Side-chain swaps in an antibody Fv against a Prevotella DUF3887 protein

The target was a DUF3887 domain-containing protein from an unclassified Prevotella, possibly one domain of it, with this sequence: MKHSFVILMFLSAAIFTGCGQKHYAKQLISDFLDKNLNDPNIGSMSYGELDSTIYITDSIIQVMHQQADTMKAFRPKIQYNAKDKLAEKLLFMTVKFKQDNEKHTYTFYFDYGLQEILAFKRN

The starting Fv, numbered sequentially along each chain, was: VH: EVQLVESGGGLVQPGGSLRLSCAASGFTLRKAGIHWVRQAPGKGLEWVAYILVDIDFEYYADSVKGRFTISADTSKNTAYLQMNSLRAEDTAVYYCARSLVYRRRGGSSSEVIDYWGQGTLVTVSS VL: DIQMTQSPSSLSASVGDRVTITCRASQSISSSLAWYQQKPGKAPKLLIYSASTLYSGVPSRFSGSRSGTDFTLTISSLQPEDFATYYCQQSKAFPYTFGQGTKVEIK

In silico complex, binder last:
């Protein structure tokens, strides 16, 4: 009787375990930006809350990768360090910063274990 | 009960514009993938465009990119397809469709279209 | 883009026959494949998703299978209401793509 995955509102509790997970997510983003931005000289960054989603599919991740390769702020052939298999849900966090009087806002998507960044998009 | 009702089709000249609507009921449009799929007379199905409002994501087939815009008004639970610079080859029945995400063991995920509207005919002719 | 090559383009069959329709992906799509049935003048209807999972309300005479990039829809005993056109669709990568369709006609 399972004709669609049960996505109807009964997500596992979003894991907001205080400083540990949010701090580690910020670390992953900071390391990623350090490796992949053309100009690593950015001011202080503003981070959003760590949240979760069940709506990101493999095909959406593929599009995010393709679109990220066209972003001028980033180096060619962006390095994701992804070794994980996709989980049932992902965590995400938005980051904001300014560079050269230009506002940059990105949303980063992680595996549920916060081991790797799987994709990101510009807002 | 899930329903999708398309409207706005008709006859238009090449180079013209037309806006299709897809009124959804029985589900929250913001939380589902919404597709436009078209079928030229006597031909097969061609995927056209996709929106997932909840994550601000859209994608277009190359044949319509730059000419068509998918959008949604979540307060009306309605999706739209704005079609500009229409060509004869855009003549088709246009279906609105809903998809849901499914996940497999091992973490991979995909979508499936589980409901279709009845379609609305767009004819582009001189 | 991932191309879906469907065969045959059409077939004729009698009520009670076993019918097999195949679809080949131009590259790996894992199990991200669905089968649809469409009758003239009507919207398509979902039969099978994830290559082999039967959609709710679909008769058990329909089944799907995968071998690598080859996918098969089988109707074990064709019924009068099964005369229709069948499409496969991949959802591994955008743009999503359909096979060209297989028309199943009465013999």
């Amino acid at each position: 009787m399972k004709h669609s995955f049960v996505i109807l509102m009964f997500l596992s509790a979003a894991i907001f375990t205080g400083c540990g997970q949010k701090h580690y997510a910020k670390q992953l983003i900071s390391d990623f930006l350090d490796k992949n931005l053309n100009d690593p000289n950015i001011g202080s960054m503003s981070y959003g809350e760590l949240d979760s989603t069940i709506y990101i599919t493999d095909s959406i991740i593929q599009v995010m990768h393709q679109q990220a390769d066209t972003m001028k702020a980033f180096r060619p052939k962006i390095q994701y360090n992804a070794k994980d298999k996709l989980a049932e849900k992902l965590l995400f966090m938005t980051v904001k910063f300014k560079q050269d009087n230009e506002k940059h806002t990105y949303t980063f998507y992680f595996d549920y274990g916060l081991q790797e960044i799987l994709a990101f998009k510009r807002n | 009960e899930v329903q999708l009702v398309e409207s706005g089709g008709g006859l238009v000249q090449p180079g013209g514009s037309l806006r299709l609507s897809c009124a959804a009921s029985g589900f929250t449009l913001r939380k589902a993938g919404i597709h436009w799929v078209r079928q030229a007379p006597g031909k097969g199905l061609e995927w056209v465009a996709y929106i997932l409002v909840d994550i601000d994501f859209e994608y277009y087939a190359d044949s319509v990119k730059g000419r068509f815009t998918i959008s949604a008004d979540t307060s009306k639970n309605t999706a739209y397809l704005q079609m500009n610079s229409l060509r004869a080859e855009d003549t088709a029945v246009y279906y609105c469709a809903r998809s849901l995400v499914y996940r497999r063991r091992g973490g991979s995920s995909s979508e499936v279209i589980d409901y279709w509207g009845q379609g609305t005919l767009v004819t582009v002719s001189s | 883009d991932i191309q879906m090559t469907q065969s045959p383009s059409s077939l004729s069959a009698s009520v009670g026959d076993r019918v097999t329709i195949t679809c080949r992906a131009s590259q790996s799509i894992s199990s991200s494949l669905a089968w649809y049935q469409q009758k003239p003048g009507k919207a398509p209807k979902l039969l099978i998703y994830s290559a082999s999972t039967l959609y709710s309300g679909v008769p058990s005479r329909f089944s799907g299978s995968r071998s690598g990039t080859d996918f098969t829809l089988t109707i074990s005993s064709l019924q009068p209401e099964d005369f229709a056109t069948y499409y496969c669709q991949q959802s591994k990568a955008f743009p999503y793509t359909f096979g060209q369709g297989t028309k199943v006609e009465i013999k």

All structures and binding effects described here came from computation rather than measurement.

The first variant carried heavy-chain F57N, and the predicted outcome for engagement of the target was a large loss. In the starting parent sequence, Phe57 of CDR-H2 lay against Ile60 and Val63 on a target helix. With asparagine, the complex could not be modelled reliably. A small polar amide was probably a poor replacement for a ring covering two nonpolar side chains.

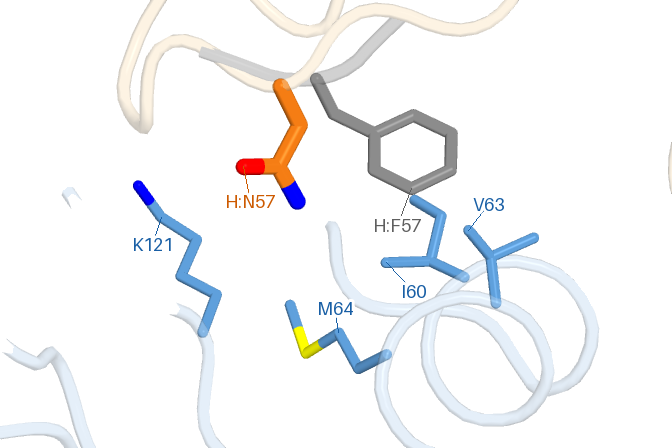
Heavy-chain F57N is shown with target Ile60, Val63, Met64 and Lys121, with the old side chain gray, the new one orange and target residues blue. Only one of the repeated predictions is pictured each time, with dashes for its possible hydrogen bonds; the discussion ignores those that don't recur across predictions.

With heavy-chain D54I introduced, the predicted affinity for the target rose. Both aspartate and isoleucine at this CDR-H2 position touched Tyr55 in a target loop, but isoleucine offered the ring a nonpolar surface and presumably avoided the cost of partly burying a charge. In CDR-H3, Arg104 gained a salt bridge to target Asp58 and Ser109 met target Thr57, while Arg103 lost a hydrogen bond to the backbone of target Ile54. This variant became the parent sequence.

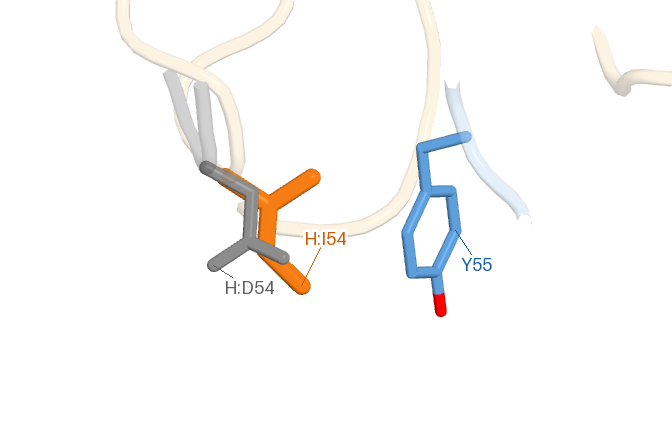
Heavy-chain D54I is shown with target Tyr55.

Bearing heavy-chain F57Y, the binder was predicted to bind much less strongly. The phenylalanine had contacted target Ile60 and Val63, whereas the tyrosine variant gave no dependable bound structure. Tyrosine adds only a hydroxyl, which may have been hard to accommodate in the original ring position, though no contacts were available to test that idea. Phe57 was retained.

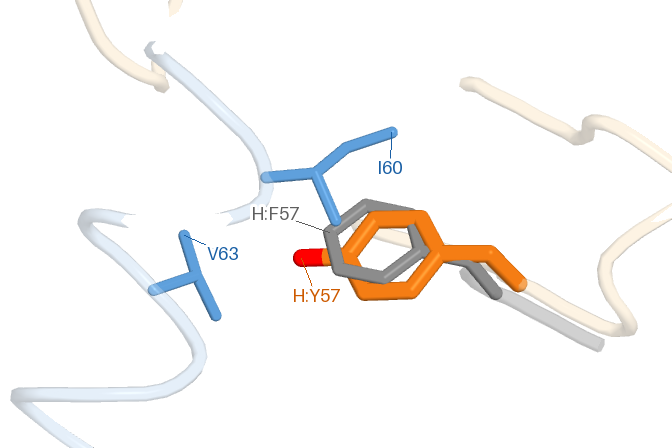
Heavy-chain F57Y is shown with target Ile60 and Val63.

For heavy-chain I55R, the computed outcome was essentially no change. Ile55 of CDR-H2 had rested against target Ile56 and Ile60, with its backbone hydrogen-bonded to target Lys121. Arginine kept only the Ile56 contact, but reached target Thr53 and Phe92 and formed a hydrogen bond to target Tyr109. Heavy-chain Asp56 also gained a salt bridge to target Lys121, and heavy-chain Tyr50 and light-chain Ala93 met target Ile60 and Gln62, respectively. Gains and losses apparently balanced, and the parent sequence stood.

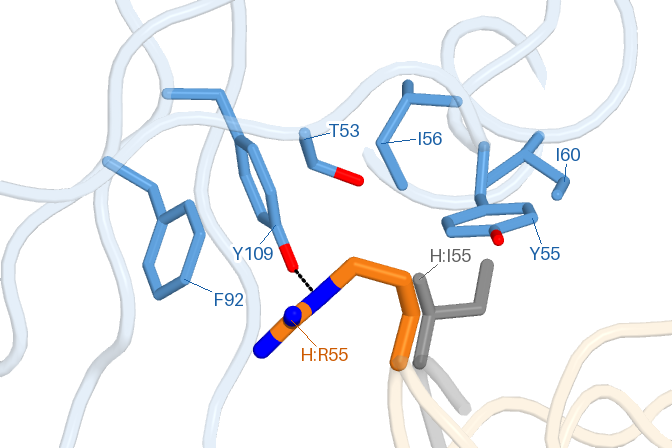
Heavy-chain I55R is shown with target Thr53, Tyr55, Ile56, Ile60, Phe92 and Tyr109.

When heavy-chain K31W + S108L were introduced, the modelled affinity fell. Tryptophan in CDR-H1 touched target Tyr55, as lysine had. In CDR-H3, Ser108 had only grazed target Asp58 and Leu86, whereas leucine pressed against Asp58 and Leu90. However, heavy-chain Ser109 lost its backbone hydrogen bond to target Asp58, and both it and heavy-chain Glu111 lost contact with target Thr57. Added bulk may have disturbed the loop, but neither swap was tested alone, and both were dropped.

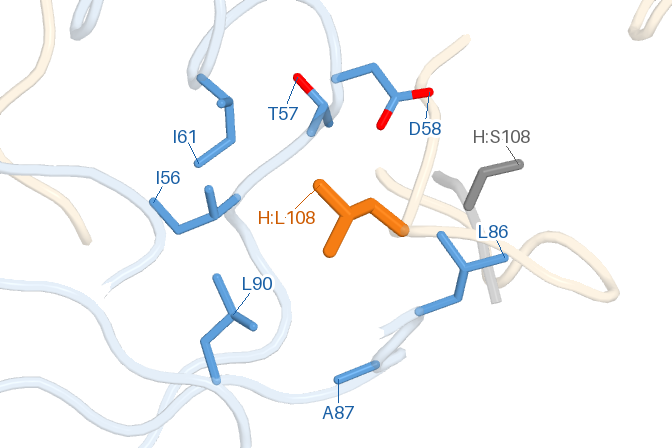
Heavy-chain S108L is shown with target Ile56, Thr57, Asp58, Ile61, Leu86, Ala87 and Leu90.

The variant bearing heavy-chain Y50R + S110R was expected to bind far less strongly. Position 50 in CDR-H2 remained on the fringe of target Ile60, and Arg110 in CDR-H3 merely brushed target Asp58 as well as the Thr57 that serine had skirted. Neither arginine formed a salt bridge, and the one between heavy-chain Arg104 and target Asp58 disappeared, along with the Glu111 contact to target Thr57. New hydrogen bonds from heavy-chain Ser109 and light-chain Phe94 did not compensate. Two charges without partners may have been costly, and the parent sequence was kept.

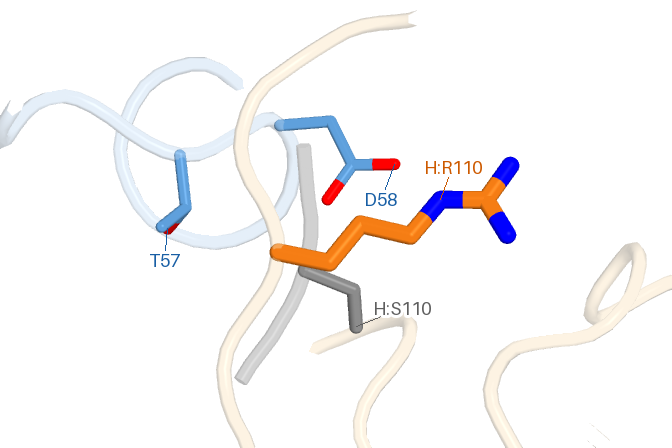
Heavy-chain S110R is shown with target Thr57 and Asp58.

The predicted result of heavy-chain L52I + light-chain F94N was a loss. Position 52 in CDR-H2 stayed at the margin of target Tyr55 and Ile60. Phe94 of CDR-L3 had spanned Ser59, Ile60 and Val63 of the target helix, but asparagine reached only Val63. Heavy-chain Ile55 gained contact with target Tyr55, while Glu111 again left target Thr57. Reduced coverage of the helix was a plausible cause, although the swaps were not separated. Neither was kept.

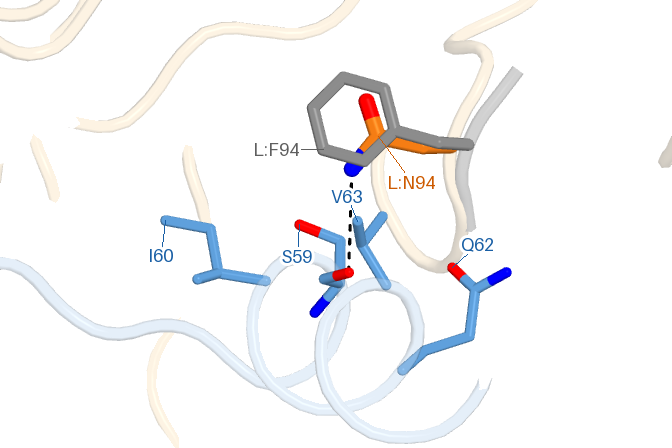
Light-chain F94N is shown with target Ser59, Ile60, Gln62 and Val63.

With heavy-chain Y50K + light-chain F94L in place, the computed affinity declined. Lysine, like tyrosine, only skimmed target Ile60. Leucine preserved the ring's contacts with target Ser59 and Val63 but did not reach Ile60. Heavy-chain Arg103 regained its hydrogen bond to the backbone of target Ile54, yet heavy-chain Arg104, Ser109 and Glu111 lost links to target Asp58 or Thr57. Either the smaller side chain or the new charge could have been responsible, and the parent sequence remained.

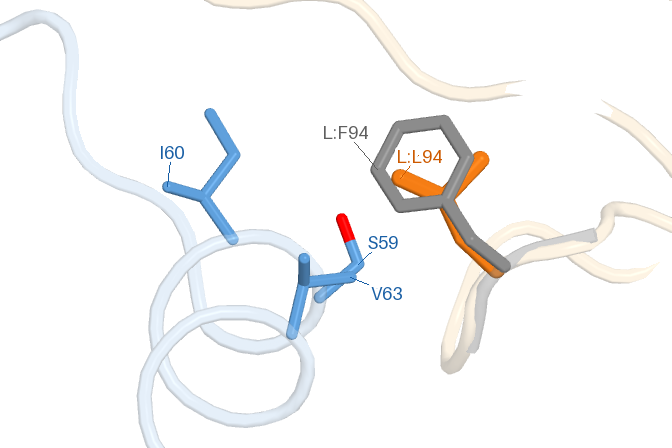
Light-chain F94L is shown with target Ser59, Ile60 and Val63.

Carrying heavy-chain I55F, the binder was predicted to hold the target much more weakly. Phenylalanine kept the Ile56 contact and the backbone hydrogen bond to target Lys121, and exchanged Ile60 for target Thr53, Tyr55, Phe92 and Tyr109. The light-chain Phe94 backbone also gained a hydrogen bond to target Gln62. These contacts did not explain the loss. Since arginine had been tolerated despite also leaving Ile60, the rigid shape of the ring was perhaps the difficulty. Ile55 stayed.

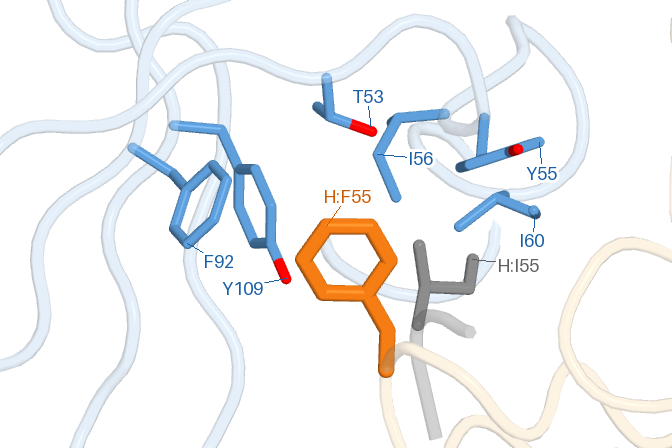
Heavy-chain I55F is shown with target Thr53, Tyr55, Ile56, Ile60, Phe92 and Tyr109.

The modelled effect of light-chain F94T on target engagement was a loss. Threonine touched only target Val63, giving up Ser59 and Ile60, and heavy-chain Glu111 moved off target Thr57. Because this swap was made alone, it showed that position 94 itself mattered to the prediction, most likely because a broad ring could cover more of the helix. The parent sequence kept Phe94.

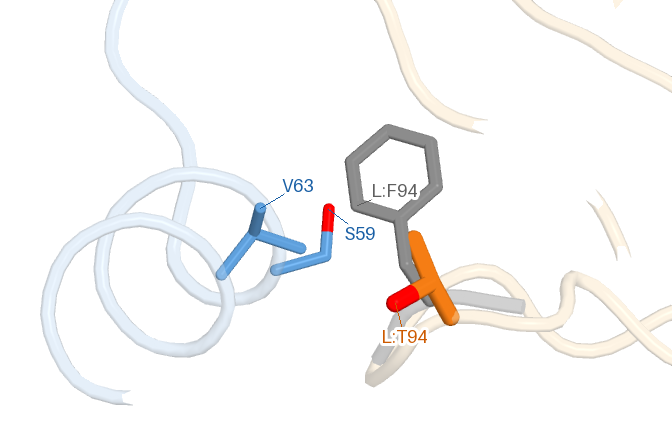
Light-chain F94T is shown with target Ser59 and Val63, with the old binder superimposed on the new pose.

On introduction of heavy-chain L52I + light-chain F94V, the predicted affinity fell sharply. Leu52 had been peripheral to target Tyr55 and Ile60, while Phe94 had covered Ser59, Ile60 and Val63. The variant could not be placed on the target with confidence, so its contacts were unknown. The result fitted a need for a large side chain at light-chain position 94, but a contribution from L52I could not be excluded. Both swaps were discarded.

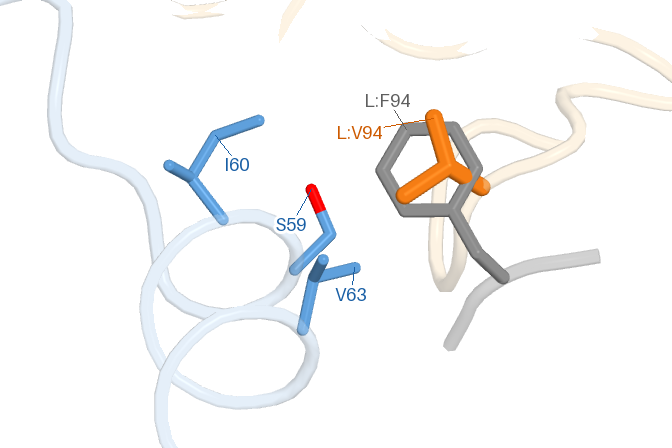
Light-chain F94V is shown with target Ser59, Ile60 and Val63.

Bearing heavy-chain F57L + G106L, the binder was computed to bind less strongly. Leu57 still touched target Ile60 and Val63. In CDR-H3, Gly106 had grazed target Leu86, and its replacement found no stable partner. Heavy-chain Tyr59 and the light-chain Phe94 backbone gained hydrogen bonds to target Gln66 and Gln62, respectively, while heavy-chain Glu111 lost target Thr57. Leucine may have covered the helix less fully than the ring, though the paired swap left the cause open. The parent sequence was unchanged.

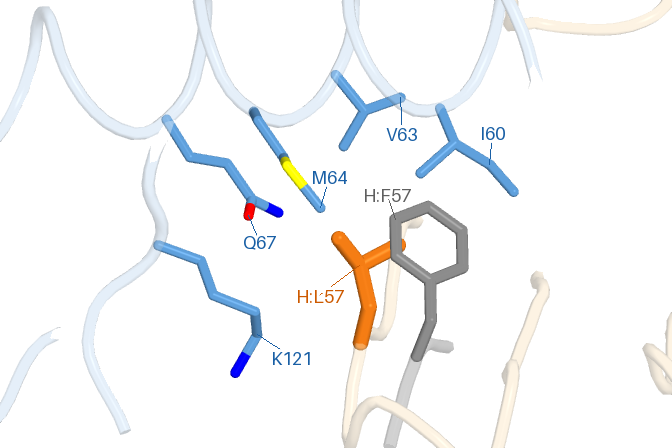
Heavy-chain F57L is shown with target Ile60, Val63, Met64, Gln67 and Lys121.

For heavy-chain F57Y + R103V, the predicted outcome was a loss. Tyr57 left target Ile60, lay against Val63 and Met64, and formed a hydrogen bond to Gln67, suggesting that the hydroxyl drew the ring along the helix. Val103 touched target Glu88, as arginine had. Heavy-chain Ser108 met target Leu86, and the light-chain Phe94 backbone bonded to target Gln62. The drop was milder than with F57Y alone, for reasons the contacts left unclear, and neither swap was adopted.

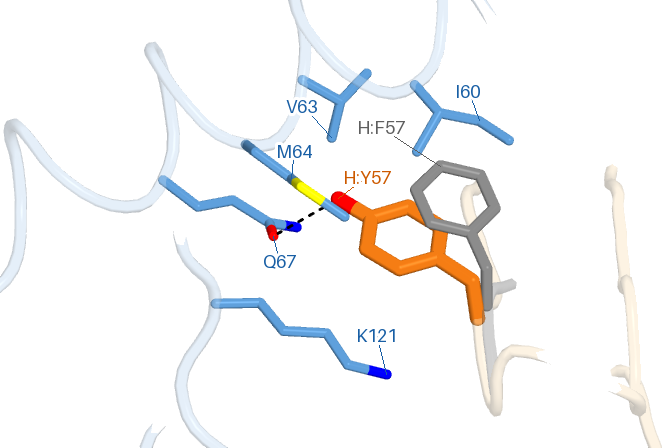
Heavy-chain F57Y is shown with target Ile60, Val63, Met64, Gln67 and Lys121.

With heavy-chain F57L introduced alone, the expected affinity fell. Leucine again preserved the contacts with target Ile60 and Val63, and new hydrogen bonds formed to target Gln62, Gln66 and Gln67. However, heavy-chain Lys31 left target Tyr55, and heavy-chain Ser109 and Glu111 lost their links to target Asp58 and Thr57. F57L was thus sufficient for a loss without G106L, perhaps because the flat ring seated the whole interface better. Phe57 remained.

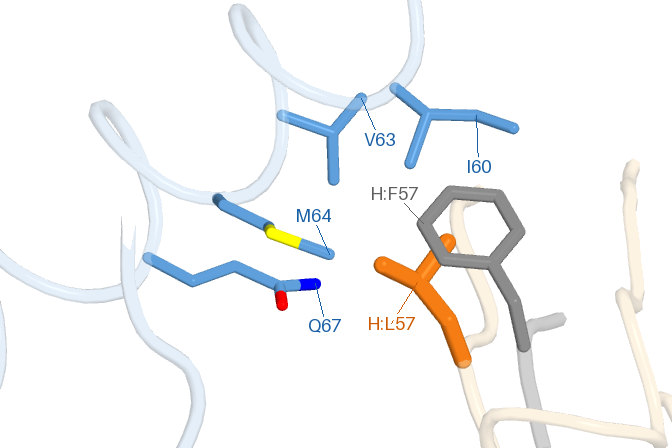
Heavy-chain F57L is shown with target Ile60, Val63, Met64 and Gln67.

The variant bearing heavy-chain G106D + light-chain Y96F was predicted to bind more strongly. Asp106 made no persistent target contact, where glycine had brushed Leu86. Phe96 in CDR-L3 stayed against target Ser59 without the tyrosine's hydrogen bond, which therefore seemed dispensable. Heavy-chain Arg103 gained a hydrogen bond to the backbone of target Glu88. Heavy-chain Ser109 traded its backbone-to-backbone bond with target Asp58 for bonds involving side chains, and the Arg104 salt bridge was lost. CDR-H3 may have settled more favorably, but neither swap could be credited alone. Both entered the parent sequence.

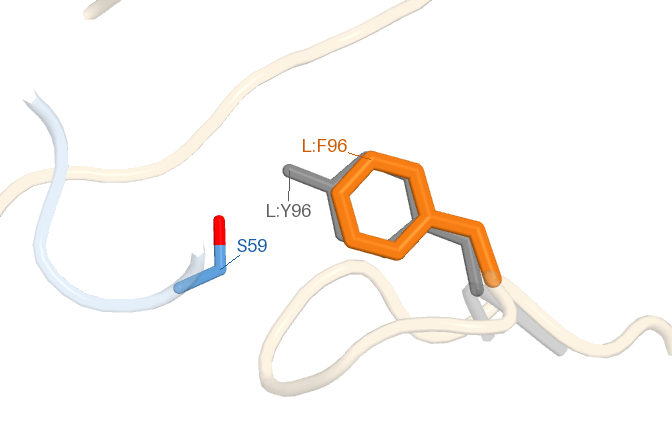
Light-chain Y96F is shown with target Ser59.

The computed outcome of heavy-chain G107M + light-chain S91D was an improvement. Gly107 had only skirted target Leu86, whereas methionine lay against Glu88 in the same target loop, plausibly using the nonpolar portion of that residue. Light-chain position 91 in CDR-L3 remained marginal to target Ser59, and heavy-chain Arg103 gained a hydrogen bond to the backbone of target Ile56. Methionine supplied the more visible change, but the swaps were not tested separately. Both were kept.

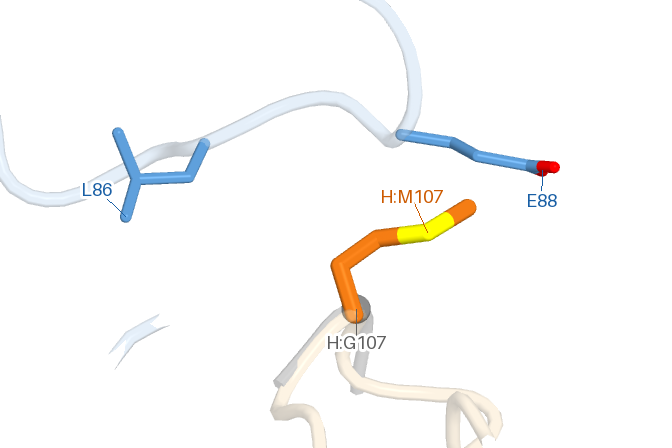
Heavy-chain G107M is shown with target Leu86 and Glu88.

The best design overall combined heavy-chain D54I + G106D + G107M with light-chain S91D + Y96F. It was predicted to bind far better than the starting Fv, with a confidently modelled interface, and had this sequence: VH: EVQLVESGGGLVQPGGSLRLSCAASGFTLRKAGIHWVRQAPGKGLEWVAYILVIIDFEYYADSVKGRFTISADTSKNTAYLQMNSLRAEDTAVYYCARSLVYRRRDMSSSEVIDYWGQGTLVTVSS VL: DIQMTQSPSSLSASVGDRVTITCRASQSISSSLAWYQQKPGKAPKLLIYSASTLYSGVPSRFSGSRSGTDFTLTISSLQPEDFATYYCQQDKAFPFTFGQGTKVEIK

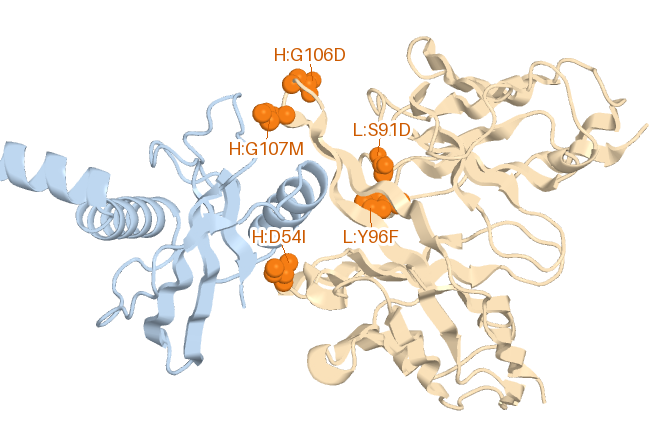
The whole final complex is shown with the target pale blue, the binder pale orange and side chains that differ from the start as orange spheres.

Taken together, the predictions favored broad nonpolar cover for the target helix at Ser59, Ile60 and Val63. Phenylalanine was preferred at heavy-chain 57 and light-chain 94, supported by heavy-chain Tyr59 and light-chain Phe96. Beside target Tyr55, isoleucine was favored over aspartate at heavy-chain 54. Heavy-chain 55, against target Ile56, accepted isoleucine or flexible arginine. The target loop leading into Asp58 suited hydrogen-bonding partners, supplied by heavy-chain Arg103 and Ser109. Methionine at heavy-chain 107, against target Glu88, belonged to a favorable pair of swaps, as did the aspartates at heavy-chain 106 and light-chain 91.

The predictions argued against shrinking or adding polarity to the rings at heavy-chain 57 and light-chain 94, and against phenylalanine at heavy-chain 55. Less certainly, they disfavored positive charge at heavy-chain 50 and 110 and added bulk at heavy-chain 31 and 108, all tested only in pairs. Extra contacts alone were a poor guide, since several variants gained hydrogen bonds while losing predicted affinity.